Scientist: The target is an antirestriction protein from Pseudomonadota: MTITKTEVPESSRIKETARLFGYAFPLKIEPTIYHLADDLSQDYHGGYWQFWRLSNLGFYMAPTYPATFEVQAENGYQGTLSTDAFGITCCLYAYSHLSGLAEHYHALRAYVWEHAEAGGIVRAID

The starting minibinder is: DRLRRFRRLLLDLEEDPEAADRLAREFLEAARARAEGGSSGSRPPTRDDVAAVLEEFEQYLIAVAEQ

Colleague: All structures and binding outcomes here come from computation, not experiment.

Scientist: What does Arg4Glu do in the binder's first helix?

Colleague: It is predicted to weaken binding, so it is dropped. Neither side chain steadily touches the target. Binder Arg34 loses its hydrogen bond to the backbone of target Pro26, though the contacts don't explain why.

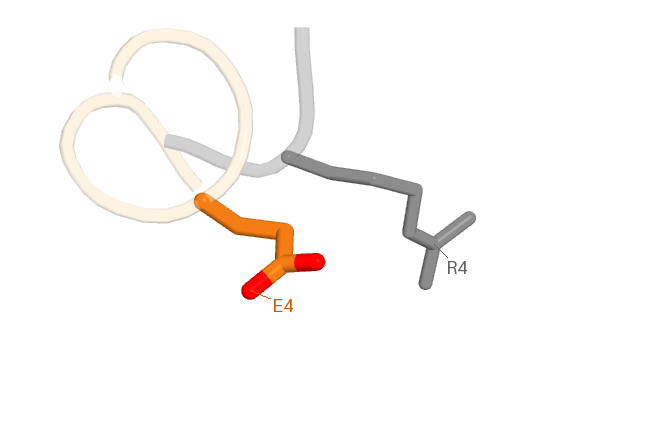
Arg4Glu has no target residue near enough to draw; close-ups show old side chains in gray, new ones in orange and target residues in blue. The close-ups each come from a single predicted structure, whose polar contacts are dashed; the text counts only contacts that most of the models share.

Scientist: And Arg34Glu, in the second helix?

Colleague: Predicted binding weakens sharply, and we keep the starting design. Arg34 has that backbone hydrogen bond and a salt bridge with target Glu30, while the variant has no reliable placement. Glutamate cannot donate the bond and would probably repel the target's acid.

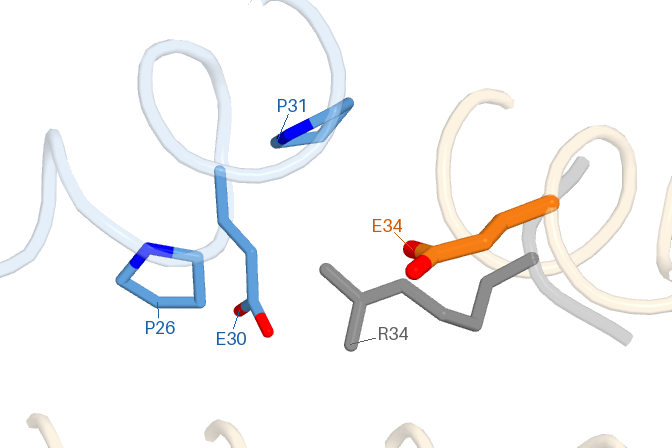
Arg34Glu, laid onto the earlier pose, with target Pro26, Glu30 and Pro31.

Scientist: What about Ala30Glu, Gly37Arg and Gly38Ala, all in that helix?

Colleague: They are predicted to strengthen binding, making this the working design. Ala30 only grazes target Leu27, whereas the longer glutamate rests against target Pro31. Positions 37 and 38 make no steady contact, though replacing glycines may stabilize the helix. Binder Val64 also reaches target Tyr23, and binder Glu56 no longer crowds the like charge of target Glu30. No single edit can take the credit.

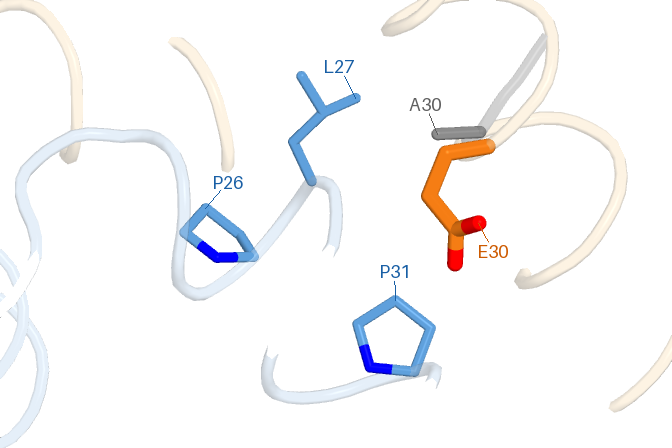
Ala30Glu with target Pro26, Leu27 and Pro31.

Scientist: How does Asp12Glu fare in the first helix?

Colleague: Predicted binding is essentially unchanged, so Asp12 stays. The charge is the same, and neither acid engages the target.

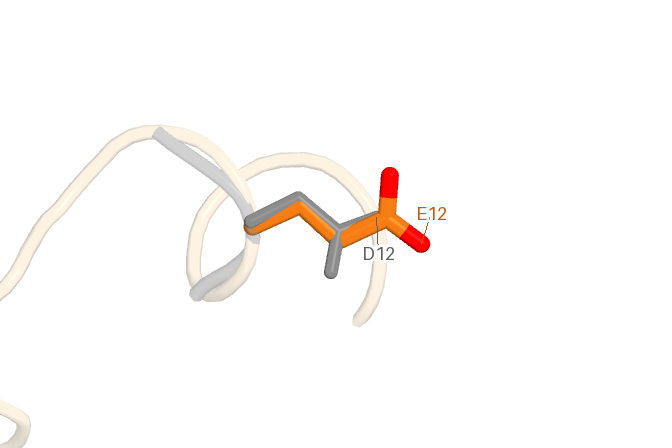
Asp12Glu, with no target residue near enough to draw.

Scientist: And Phe57Leu, in the third helix?

Colleague: It is predicted to weaken binding greatly and is discarded. Phe57 lies against target Pro26, which leucine hardly reaches. Aromatic faces stack well on proline rings, so being hydrophobic is probably not enough here.

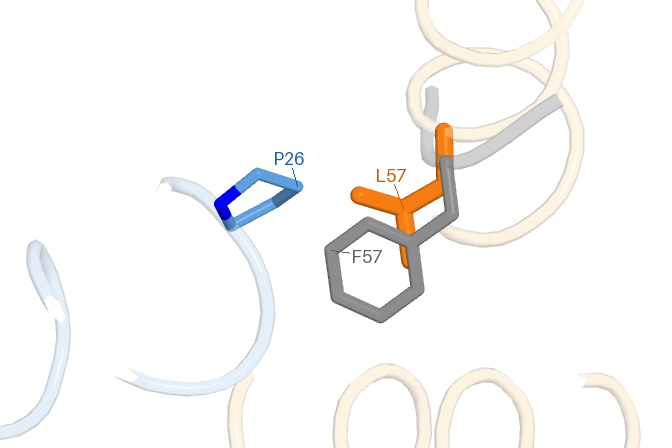
Phe57Leu with target Pro26.

Scientist: What happens with Leu13Tyr, Glu30Asp and Arg37Lys?

Colleague: Binding is predicted to weaken severely, so none is kept. In the working design, Leu13 touches target Tyr23, binder Glu30 touches target Pro31, and Arg37 has no steady partner. The variant's position is uncertain. Tyrosine may be too bulky or aspartate too short, but the effects can't be separated.

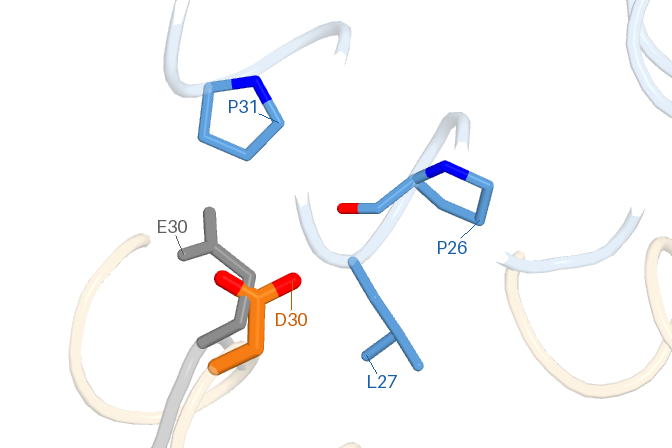
Glu30Asp with target Pro26, Leu27 and Pro31.

Scientist: Suppose the binder takes Glu30Arg, Tyr60Lys and Ala63Leu.

Colleague: That round weakens predicted binding a great deal and is set aside. Tyr60 covers target Ile14, Thr17, Ala18, Phe25 and Pro26, and hydrogen-bonds to Thr17. Ala63 skims target Ile14 and Ala18. No dependable pose emerges for the variant. Lysine may bring charge onto a largely nonpolar patch, though the new arginine beside target Pro31 or the larger leucine could also matter.

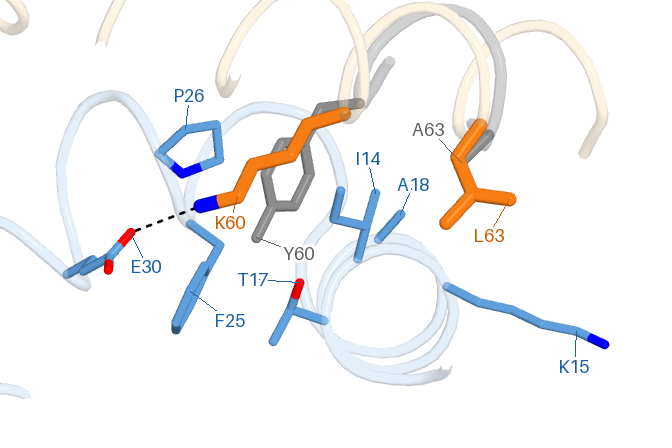
Tyr60Lys and Ala63Leu with target residues including Ile14, Thr17, Ala18 and Pro26.

Scientist: What of Phe27Gly, Phe57Asp and Tyr60Ile?

Colleague: Together they are predicted to weaken binding drastically, and the working design stands. Three rings disappear, including Phe27, which sits on target Tyr23 and Leu27. The variant can't be placed with confidence, plausibly because so much packing surface is gone. Glycine may also loosen the second helix.

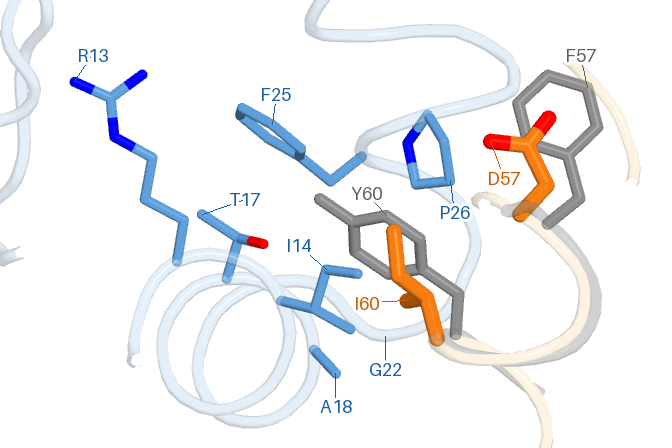
Tyr60Ile and Phe57Asp, laid onto the earlier pose, with target residues including Ile14, Thr17, Phe25 and Pro26.

Scientist: And Phe57Leu with Gln59Val and Leu61Phe?

Colleague: Predicted binding weakens steeply, so these go too. The original residues meet target Pro26, Ile14 and Tyr23, respectively, and the variant has no trustworthy pose. Phe57Leu is costly alone, so this says little about the other two edits.

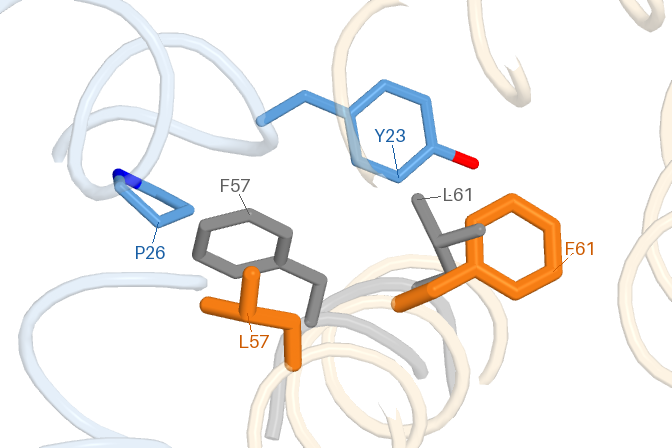
Leu61Phe and Phe57Leu with target Tyr23 and Pro26.

Scientist: How about Phe27Lys, Arg37Phe and Val64Ala?

Colleague: This set is predicted to weaken binding substantially and isn't adopted. Phe27 and Val64 both press on target Tyr23, with Val64 also against target Gly22, while Arg37 stays clear. How the variant sits is unresolved. Adding a charge and shrinking a side chain may strip the tyrosine's nonpolar surroundings.

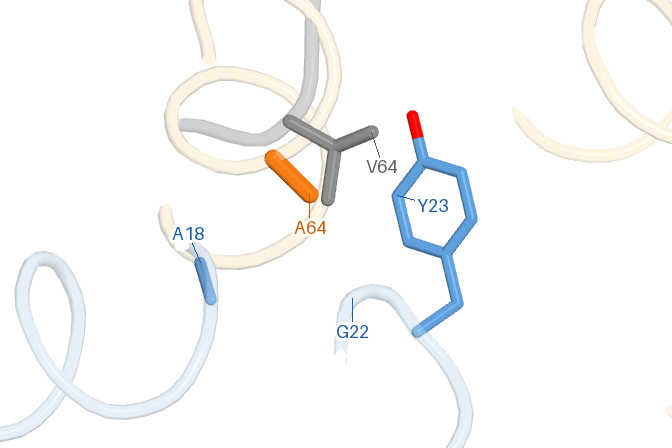
Val64Ala with target Ala18, Gly22 and Tyr23.

Scientist: What do Arg4Glu, Glu14Thr and Asp49Glu do together?

Colleague: They leave predicted binding about level and aren't carried forward. Binder Glu14 hydrogen-bonds to target Tyr23, which the shorter threonine just brushes, so that bond seems dispensable. Position 4 and the third helix's position 49 have no steady contacts either way. Arg4Glu's earlier cost may depend on context.

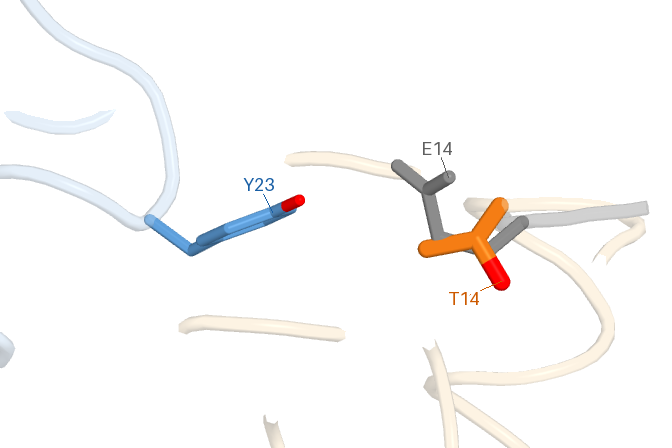
Glu14Thr with target Tyr23.

Scientist: And Glu14Leu, Phe57Leu and Val64Ile?

Colleague: The prediction is that they weaken binding, so the working design remains. Leu14 gives up the hydrogen bond to target Tyr23, and Leu57 again scarcely meets target Pro26. Ile64 keeps valine's contacts, but binder Leu13 and Leu61 come off the tyrosine. The loss is milder than with Phe57Leu alone, for reasons the contacts don't reveal.

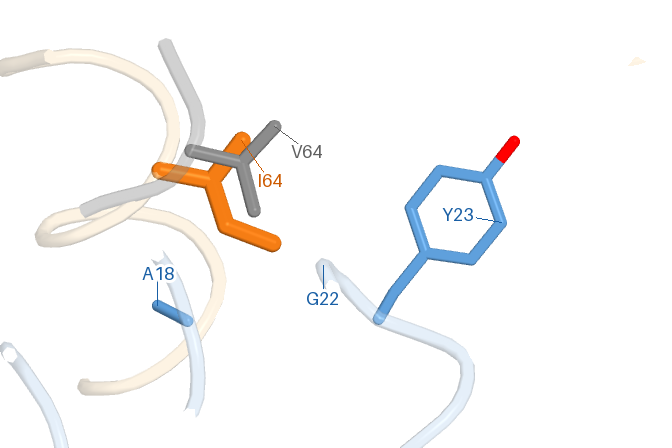
Val64Ile with target Ala18, Gly22 and Tyr23.

Scientist: What about Gln59Glu, Tyr60Asn and Ala63Phe?

Colleague: Binding is predicted to strengthen, and all three enter the working design. Glu59 keeps glutamine's contact with target Ile14. Asn60 gives up most of tyrosine's contacts but still touches target Pro26, gains target Tyr23 and hydrogen-bonds to the backbone of target Gly22. Phe63 packs against target Ile14 and Lys15, where alanine offered little, and binder Glu56 also reaches Ile14. The new ring may make up for the lost one while the small amide satisfies the backbone, but no edit is isolated.

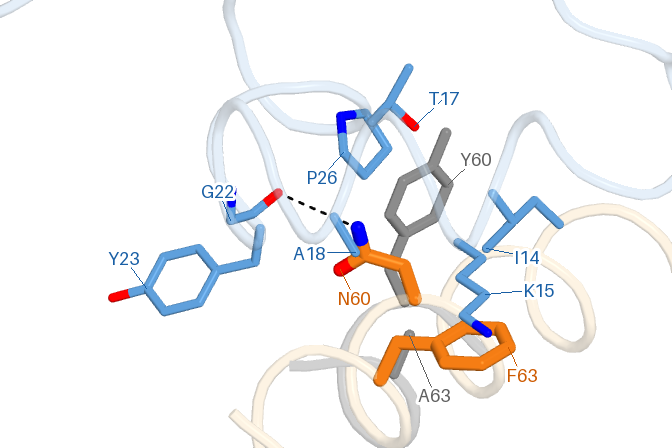
Tyr60Asn and Ala63Phe with target residues including Ile14, Lys15, Gly22, Tyr23 and Pro26.

Scientist: How do Glu26His, Glu59Gln and Phe63Met fare?

Colleague: They are predicted to weaken binding markedly and are left out. Position 26, in the second helix, only grazes target Leu27 either way, and Gln59 still meets target Ile14. Met63 keeps target Lys15 but trades Ile14 for Ala18. Binder Arg34 loses its backbone bond, and the terminal Gln67 loses both its hydrogen bond to target Ala18's backbone and its contact with target Arg19. Flexible methionine may brace this end less well than a ring, though the other edits could contribute.

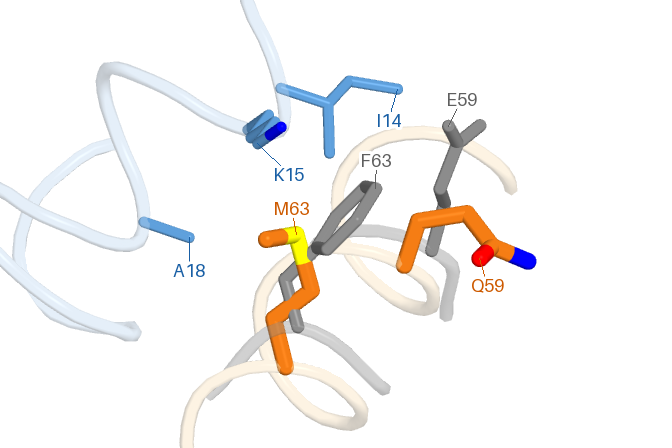
Phe63Met and Glu59Gln with target Ile14, Lys15 and Ala18.

Scientist: And Phe6Ile, in the first helix?

Colleague: It is predicted to strengthen binding and joins the working design. Neither residue steadily contacts the target, but binder Leu10 now settles against target Tyr23. The effect is presumably indirect, perhaps through repacking of the binder's helices.

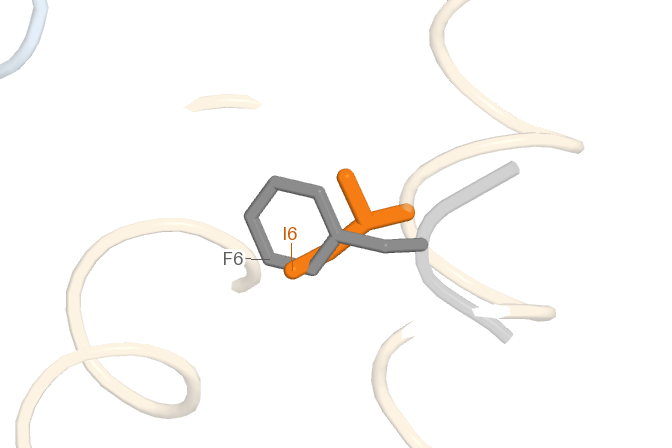
Phe6Ile, with no target residue near enough to draw.

Scientist: What comes of Arg2Ile, Leu11Glu and Phe57Asp?

Colleague: Predicted binding weakens heavily, so they are dropped. Positions 2 and 11, in the first helix, make no steady contact before or after. Asp57 leaves target Pro26 to touch and hydrogen-bond with target Tyr23, and the binder shifts. Binder Leu10 and Asn60 lose that tyrosine, and Arg34 loses its salt bridge. One new hydrogen bond apparently can't offset all this.

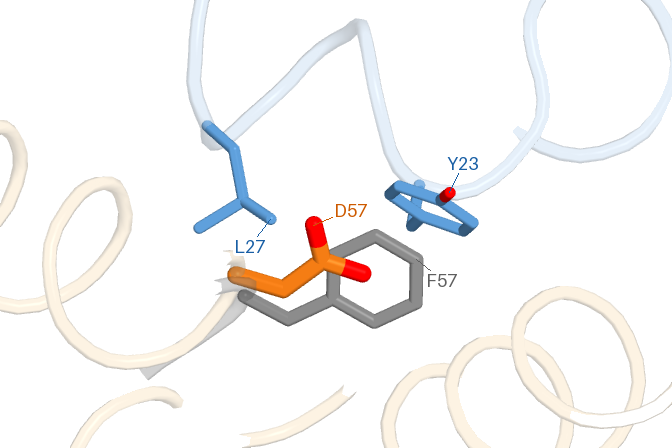
Phe57Asp, with the old binder laid onto the new pose, beside target Tyr23 and Leu27.

Scientist: Which design comes out best?

Colleague: The one carrying Phe6Ile, Ala30Glu, Gly37Arg, Gly38Ala, Gln59Glu, Tyr60Asn and Ala63Phe. It is predicted to bind far more strongly than the start, with a confidently modelled interface: DRLRRIRRLLLDLEEDPEAADRLAREFLEEARARAERASSGSRPPTRDDVAAVLEEFEENLIFVAEQ

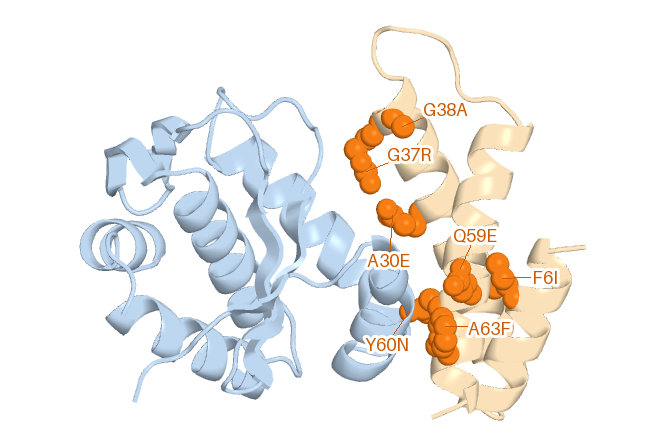
The final complex, with the target pale blue, the binder pale orange and side chains that differ from the start as orange spheres.

Scientist: So what does this target want from a binder?

Colleague: The predictions favor nonpolar side chains around target Tyr23, supplied by binder Leu10, Leu13, Leu23, Phe27 and Leu61, with Val64 nearby on target Ala18 and Gly22. They favor an aromatic ring at binder position 57 against target Pro26, and a positive hydrogen-bond donor at 34 facing target Glu30. In combination with other edits, they also favor Phe63 over target Ile14 and Lys15, Asn60 at the backbone of target Gly22, and binder Glu30 reaching target Pro31. They disfavor an acid at 34 and losing the ring at 57 and, less certainly, removing Phe27 or Phe63.